The target is acyl carrier protein from Alphaproteobacteria.

Target sequence: MLGKISEIIVDVLDLDDLSPESITRETTADDVEGWDSLQHVRILTSIERSFGFRFASDEIAELRDVGELVDRVATKIA

Starting nanobody, numbered sequentially along the chain: QVQLVESGGGLVQAGGSLKVSCAASGRLSSDYVVAWFRQAPGKEREFVSGILVETYLLYADSVKGRFTISRDNTKNTVSLQMDSLKPEDTAVYYCAAKPGRNPMSFRPESFDYWGQGTQVTVSS

The predicted pose of the binder on its target:
Amino acid sequence: MLGKISEIIVDVLDLDDLSPESITRETTADDVEGWDSLQHVRILTSIERSFGFRFASDEIAELRDVGELVDRVATKIA
Amino acid sequence: QVQLVESGGGLVQAGGSLKVSCAASGRLSSDYVVAWFRQAPGKEREFVSGILVETYLLYADSVKGRFTISRDNTKNTVSLQMDSLKPEDTAVYYCAAKPGRNPMSFRPESFDYWGQGTQVTVSS
């Protein structure tokens, strides 16, 4: 799960020196240059499309890091 | 630096409507994350509504369908239109903002700028 979500993040951010392997469960948007609110929306919508579900507003608002994002996605598709 | 001032609070009967506004003394760029929080006596400050970007708005389940957040960049204001008010909506309402660097969290501790709050009281 982390691997697929990390690929989506890297693909959306489109940074030359960012690889999916550098993203961990503890990674926050603040840790990654270029991960602003616009790119965050693009990441969230790409995940929704890729996994076939939609986030609720409360789910989005409570996220702290990539690990919580991964766990939320796993819950939504279970 | 951004300073935020809320206004528009007051006393309203259940079922009524009220609009609270947040004026910024600095320019809020479109890449600022903006949110409304509220705090009732004896409770923790809770998320009400937020703007990630102008076209992506968030609402707590307890207010979805009743509250509408909006942003007017020409007036440098963020507003919360509150319809179908209930006594449980009684709280101090706070406006908060942060640069879009950390868009993942809408917990109070992630926000850099806060207003002093405006009281909304809904009577039965």
């Amino acid at each position: 799960m982390l691997g697929k979500i990390s690929e989506i993040i890297v693909d959306v951010l489109d940074l030359d020196d960012l690889s999916p392997e550098s993203i961990t469960r503890e990674t926050t948007a603040d840790d990654v240059e270029g991960w602003d609110s616009l790119q965050h929306v693009r990441i969230l919508t790409s995940i929704e499309r890729s996994f076939g579900f939609r986030f609720a507003s409360d789910e989005i608002a409570e996220l702290r890091d990539v690990g919580e994002l991964v766990d939320r996605v796993a819950t939504k598709i279970a | 630096q951004v300073q935020l001032v809320e206004s528009g609070g007051g006393l309203v009967q259940a079922g009524g409507s009220l609009k609270v506004s947040c004026a910024a003394s600095g320019r809020l760029s479109s890449d600022y994350v903006v949110a409304w929080f509220r705090q009732a006596p004896g409770k923790e400050r809770e998320f009400v509504s937020g703007i990630l970007v102008e076209t992506y708005l968030l609402y707590a389940d307890s207010v979805k369908g009743r509250f509408t957040i909006s942003r007017d960049n020409t007036k440098n204001t963020v507003s919360l239109q509150m319809d179908s008010l209930k006594p449980e909506d009684t709280a101090v309402y706070y406006c908060a903002a942060k640069p879009g660097r950390n868009p993942m969290s809408f917990r109070p501790e992630s926000f850099d700028y806060w207003g002093q709050g405006t009281q909304v009281t809904v009577s039965s």

All structures and binding effects here come from computation, not from experiment.

The first mutant combines Y56W in the nanobody's CDR2 with P103H in CDR3. Y56 rests against target V41 and I60, while P103 nestles among target A29, D36, S37 and H40. The pair is predicted to be deleterious, and no reliable binding pose emerges. Both replacements are larger and may crowd the interface, but their effects cannot be separated. The starting design stays.

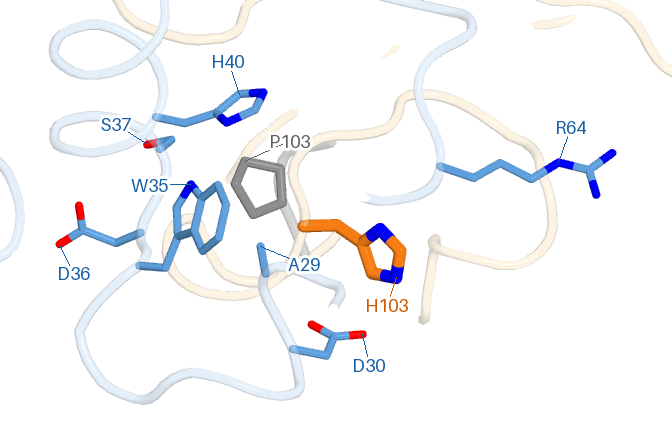
P103H beside target A29, D30, W35, D36, S37, H40 and R64, with the old side chain in gray, the new one in orange and target residues in blue. Throughout, dashed lines are the polar contacts of just the one model drawn; the text goes by what most predictions agree on, which may be fewer bonds.

G100R adds a long, positive side chain to CDR3, where glycine makes only a backbone hydrogen bond with target S37. Predicted affinity rises, and the edit is carried forward. R100 keeps the backbone bond and adds a side-chain hydrogen bond to S37. Elsewhere, binder P103 gains contact with target W35, and binder S105 pairs its backbone with that of target L63. The arginine may help seat the whole loop against the target.

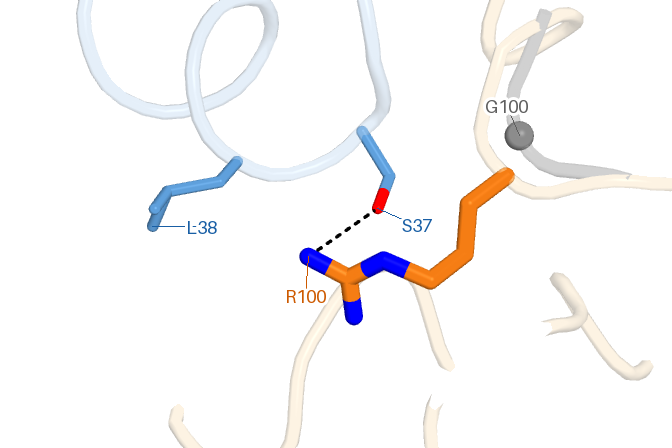
G100R with target S37 and L38.

Y56F removes the hydroxyl from the CDR2 ring that lies on target V41 and I60. The edit is predicted to be neutral and is not kept. F56 touches the same residues, and binder M104 picks up a contact with target L63. This hydrophobic patch appears to be served by the ring, with little need for the hydroxyl.

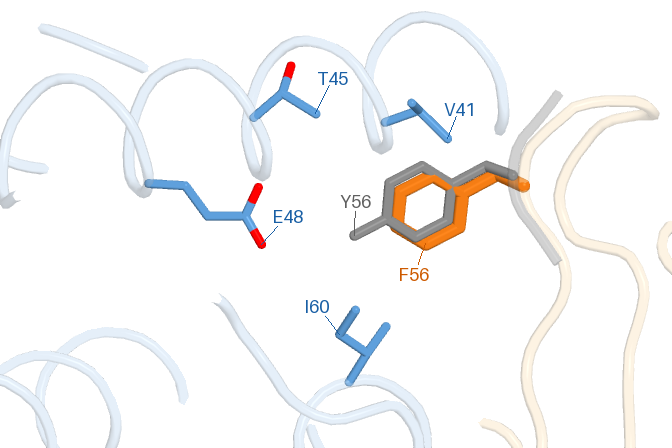
Y56F with target V41, T45, E48 and I60.

F106R replaces a CDR3 phenylalanine that covers target A61 and shares a backbone hydrogen bond with it. The mutant ranks far lower than the best design so far and cannot be placed on the target with confidence. A flexible, charged side chain is probably a poor substitute for a flat, nonpolar ring against alanine's methyl group.

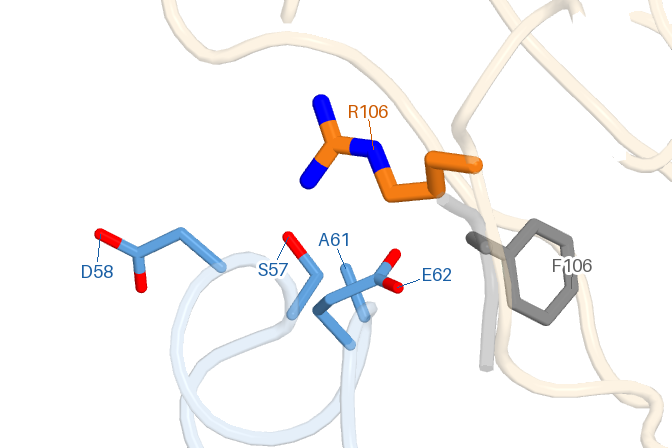
F106R near target S57, D58, A61 and E62.

L52I in CDR2 comes together with R101N in CDR3. L52 contacts target S37, H40 and V41 and hydrogen-bonds to S37 through its backbone, whereas R101 only grazes target D30, W35 and D36. Predicted affinity falls sharply, and the binding pose is uncertain. Isoleucine branches closer to the backbone and may fit poorly against the target helix, while asparagine gives up a positive charge near acidic residues. Either edit could be responsible.

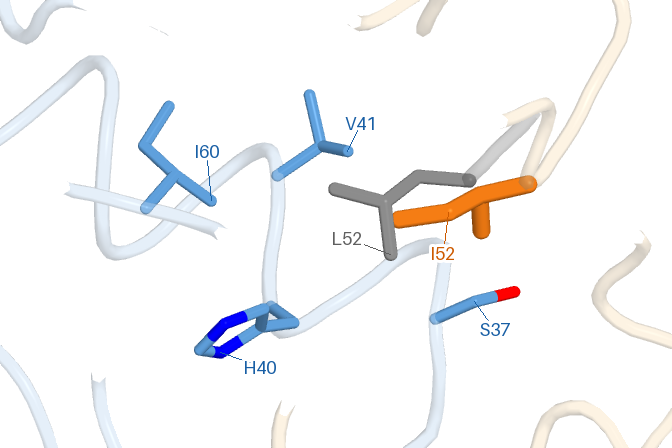
L52I with target S37, H40 and V41, the mutant laid onto the earlier design's pose.

L52F changes the same leucine alone, putting an aromatic ring at the position facing target S37, H40 and V41. This mutant is far inferior by the score, with no dependable pose. Since phenylalanine is also hydrophobic, the likely problem is shape: the space beside this helix may suit leucine closely. L52 stays.

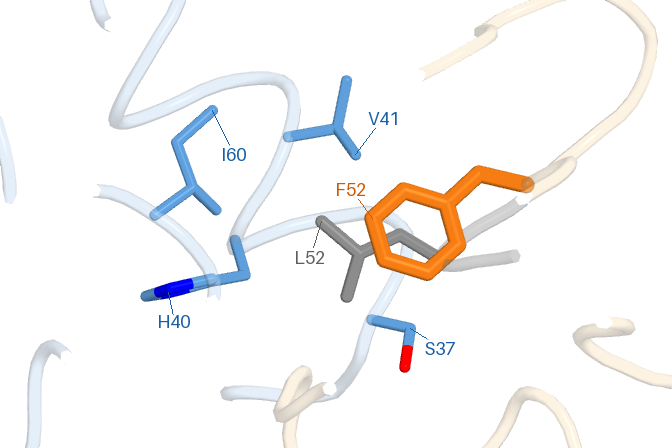
L52F beside target S37, H40, V41 and I60.

The next mutant pairs L58D in CDR2 with F106Y in CDR3. L58 leans on target S57 and I60, and F106 on A61 of the same helix. Together the edits are predicted to be strongly deleterious, and no convincing complex forms. Aspartate would put a charge against nonpolar I60 and near the target's acidic D58, while tyrosine adds a hydroxyl that may lack a partner. The mutant does not show which matters more.

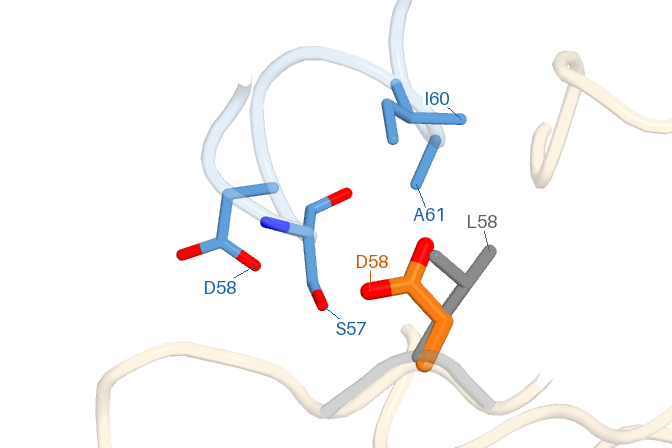
L58D with target S57, D58, I60 and A61, the mutant superimposed on the earlier design's pose.

F106L trades the ring on target A61 for a smaller aliphatic side chain. It ranks lower, so F106 is retained. L106 preserves both the backbone hydrogen bond and the packing with A61, but binder L52 loses contact with target H40. Leucine seems able to hold the pose while filling the space less well than phenylalanine.

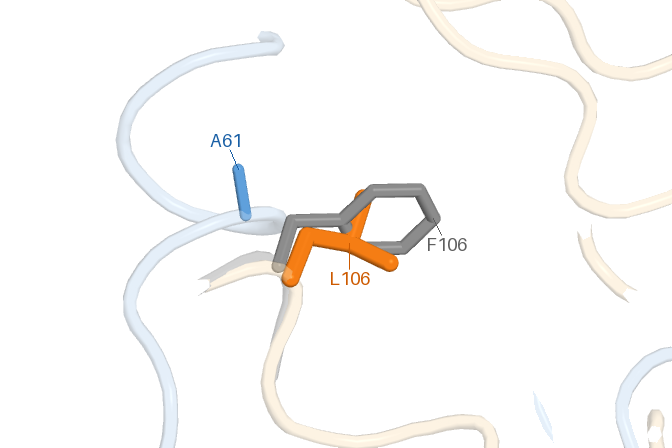
F106L against target A61.

Y56F returns, now alongside N102H in CDR3. Y56 sits on target V41 and I60, and N102 makes only glancing contact with target D30. The combination is predicted to be beneficial, and both edits enter the best design so far. F56 keeps the contacts of the tyrosine, while H102 presses against D30 and hydrogen-bonds to it. Because Y56F alone is neutral on the same background, the gain probably comes from the histidine, whose ring can reach the carboxylate and donate a hydrogen bond.

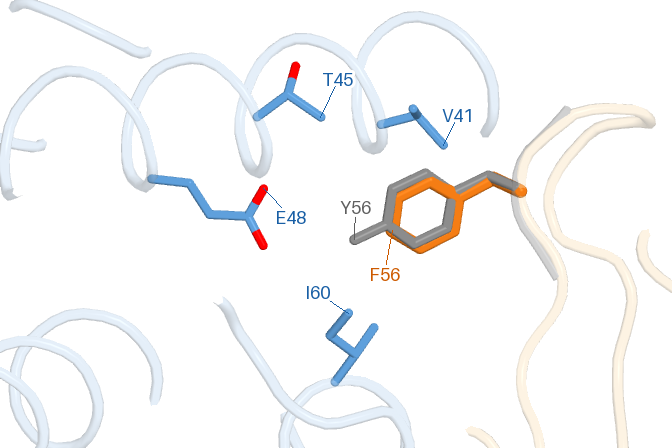
Y56F in the double mutant, with target V41, T45, E48 and I60.

R107P alters a CDR3 arginine that hydrogen-bonds to the backbone of target E62 and lies against target R64 despite their like charges. Predicted affinity falls steeply, and no trustworthy pose is found. Proline would remove any repulsion, but it cannot donate the hydrogen bond, and its constrained backbone may distort the loop right next to binder F106.

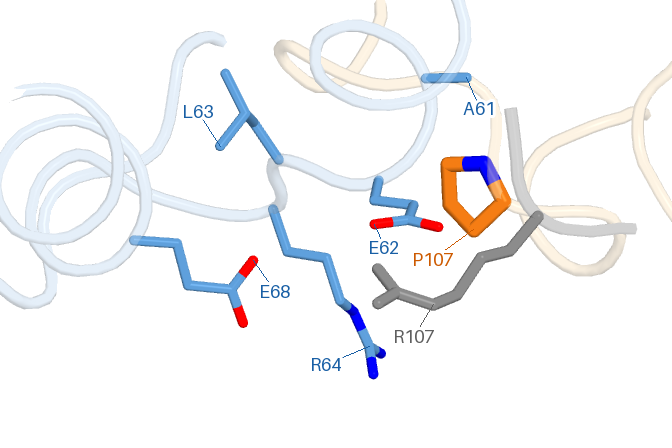
R107P near target A61, E62, L63, R64 and E68.

V33I adds one carbon to a CDR1 side chain that scarcely reaches target S37. The mutant is superior by the score and becomes the best design so far. I33 now packs against S37, and CDR3 adjusts as well. Binder R101 gains hydrogen bonds to the backbone of target A29 and V32, while binder M104 exchanges contact with target R64 for contact with T28. Filling a small gap is a plausible reason for the gain, though the indirect changes may contribute too.

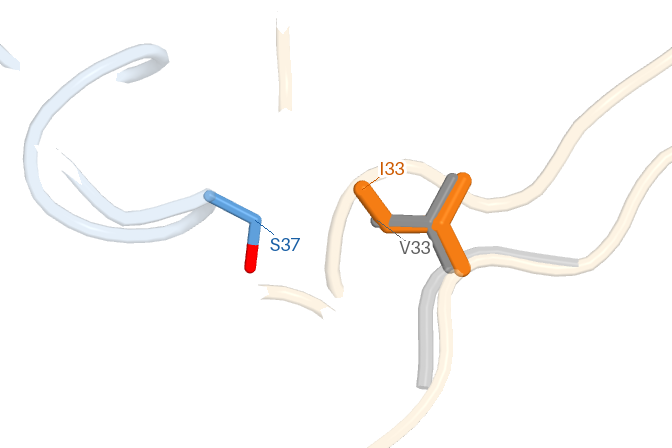
V33I beside target S37.

P103A removes the CDR3 proline ring, which at this stage touches target A29, W35, D36, S37 and H40. The edit is predicted to be highly deleterious. A103 still meets D36, S37 and H40 but no longer reaches A29 or W35. Binder M104 shifts from target T28 to L63 and R64, and binder L52 regains target H40, without making up the loss. Proline likely both fills this recess and holds the loop in shape.

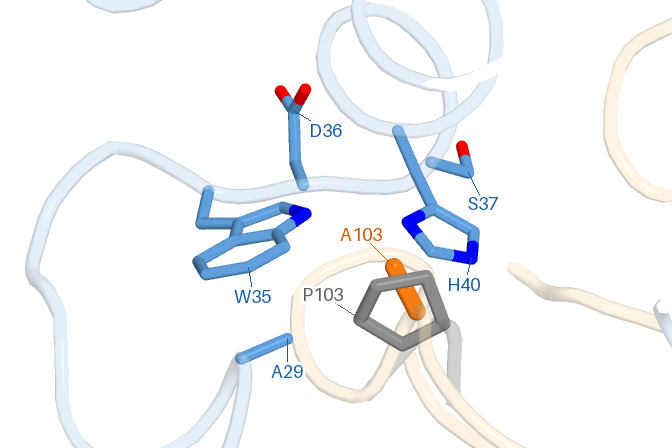
P103A among target A29, W35, D36, S37 and H40.

L58W and P103S come together, enlarging the CDR2 residue on target S57 and I60 and replacing the proline that spans target A29, W35, D36, S37 and H40. The mutant ranks much lower, and its placement is unreliable. Serine may share alanine's inability to stand in for the proline ring, and tryptophan may be too bulky for its site, but neither effect is isolated here.

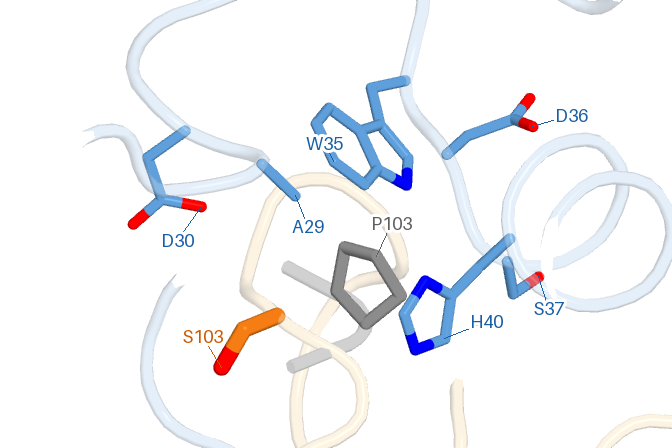
P103S with target A29, D30, W35, D36, S37 and H40, the mutant overlaid on the earlier design's pose.

P103Y, on its own, puts a large aromatic side chain where proline fits between target A29, W35 and H40. Predicted affinity falls by a wide margin, with no well-defined pose. Smaller and larger replacements now both fare badly, which suggests that the site depends on proline's compact shape and restricted backbone.

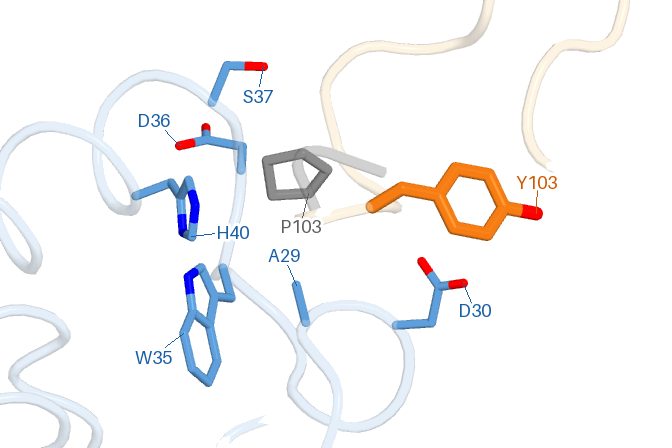
P103Y among target A29, D30, W35, D36, S37 and H40.

R100D reverses a charge in CDR3. In the best design so far, R100 lies along target D36 and forms a salt bridge with it, besides its backbone bond to target S37. The mutant is inferior by the score, and arginine stays. D100 keeps the backbone bond but sets a negative charge next to D36, and binder R101 loses its hydrogen bonds to target A29 and V32. Turning attraction into repulsion is the likely cause.

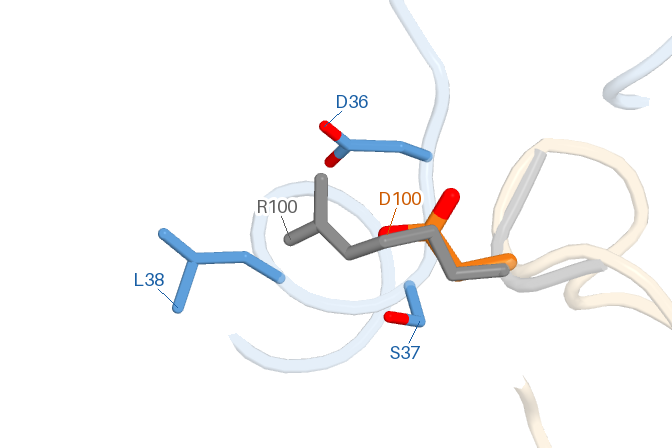
R100D with target D36, S37 and L38.

F106I places a beta-branched side chain at the CDR3 position over target A61. It ranks far lower. I106 retains the backbone bond and the packing with A61, while binder L52 loses its packing against target S37. These contacts do not explain the size of the drop, though isoleucine may mimic the ring's shape even less well than leucine does.

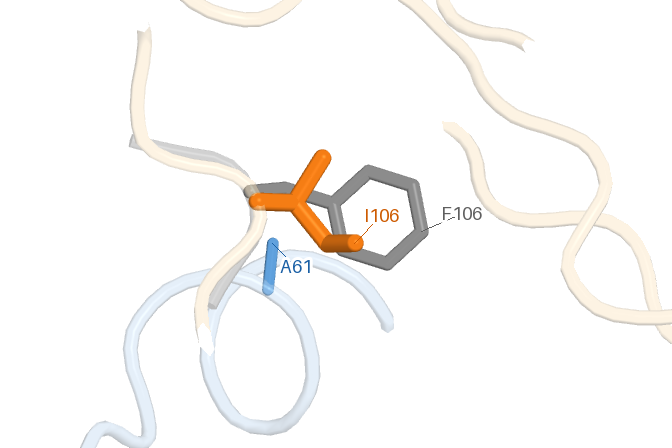
F106I against target A61.

L58H introduces a polar ring where the CDR2 leucine meets target S57 and I60. The edit is predicted to be strongly deleterious, and the pose is left unresolved. Histidine probably matches the nonpolar surface of I60 poorly in both shape and polarity. This agrees with the double mutants carrying aspartate or tryptophan here, and L58 is retained.

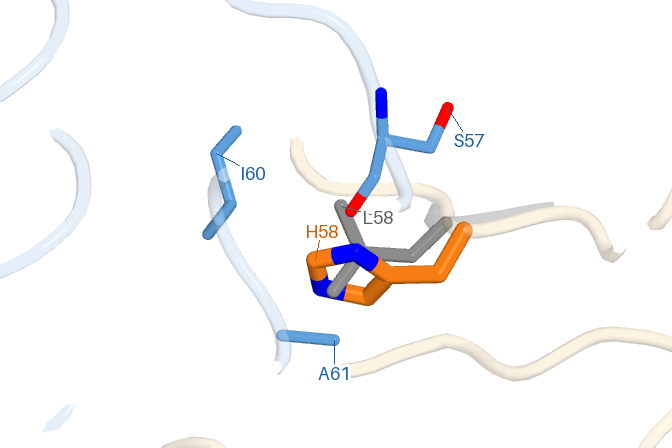
L58H near target S57, I60 and A61.

The best design overall carries V33I, Y56F, G100R and N102H. It ranks far higher than the starting design, and its interface is predicted with confidence.

Final sequence: QVQLVESGGGLVQAGGSLKVSCAASGRLSSDYIVAWFRQAPGKEREFVSGILVETFLLYADSVKGRFTISRDNTKNTVSLQMDSLKPEDTAVYYCAAKPRRHPMSFRPESFDYWGQGTQVTVSS

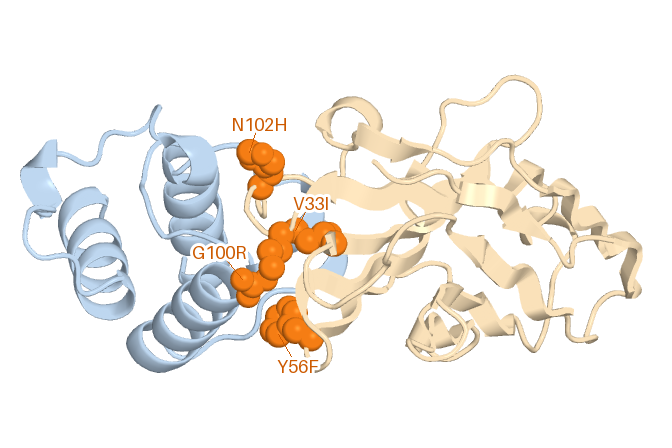
The whole final complex, with the target in pale blue, the binder in pale orange and the side chains that differ from the start as orange spheres.

The predictions favor a binder that fits closely fitting nonpolar side chains against two helical patches of the target, S37 to V41 and S57 to A61. In CDR2, that means leucine at 52 and 58 and an aromatic ring at 56, where tyrosine and phenylalanine serve about equally. In CDR3, it means proline at 103, in the recess by target A29, W35 and H40, and phenylalanine at 106, over target A61. In CDR1, isoleucine at 33 reaches target S37 better than valine does.

Around this core, the predictions favor positive charges and hydrogen-bond donors facing the target's acidic residues. In the final model, binder R100 forms a salt bridge with target D36, binder H102 hydrogen-bonds to target D30, and binder R107 engages both the backbone and the charge of target E62.

The changes to avoid, by these predictions, are a negative charge at binder position 100, proline at 107, a polar ring at 58, and smaller or larger substitutes for P103. Hydrophobicity alone is not enough in the core: phenylalanine at 52 and leucine or isoleucine at 106 all lower predicted affinity. The predicted gains come from leaving that core intact and extending side chains that make little or no contact, at binder positions 33, 100 and 102.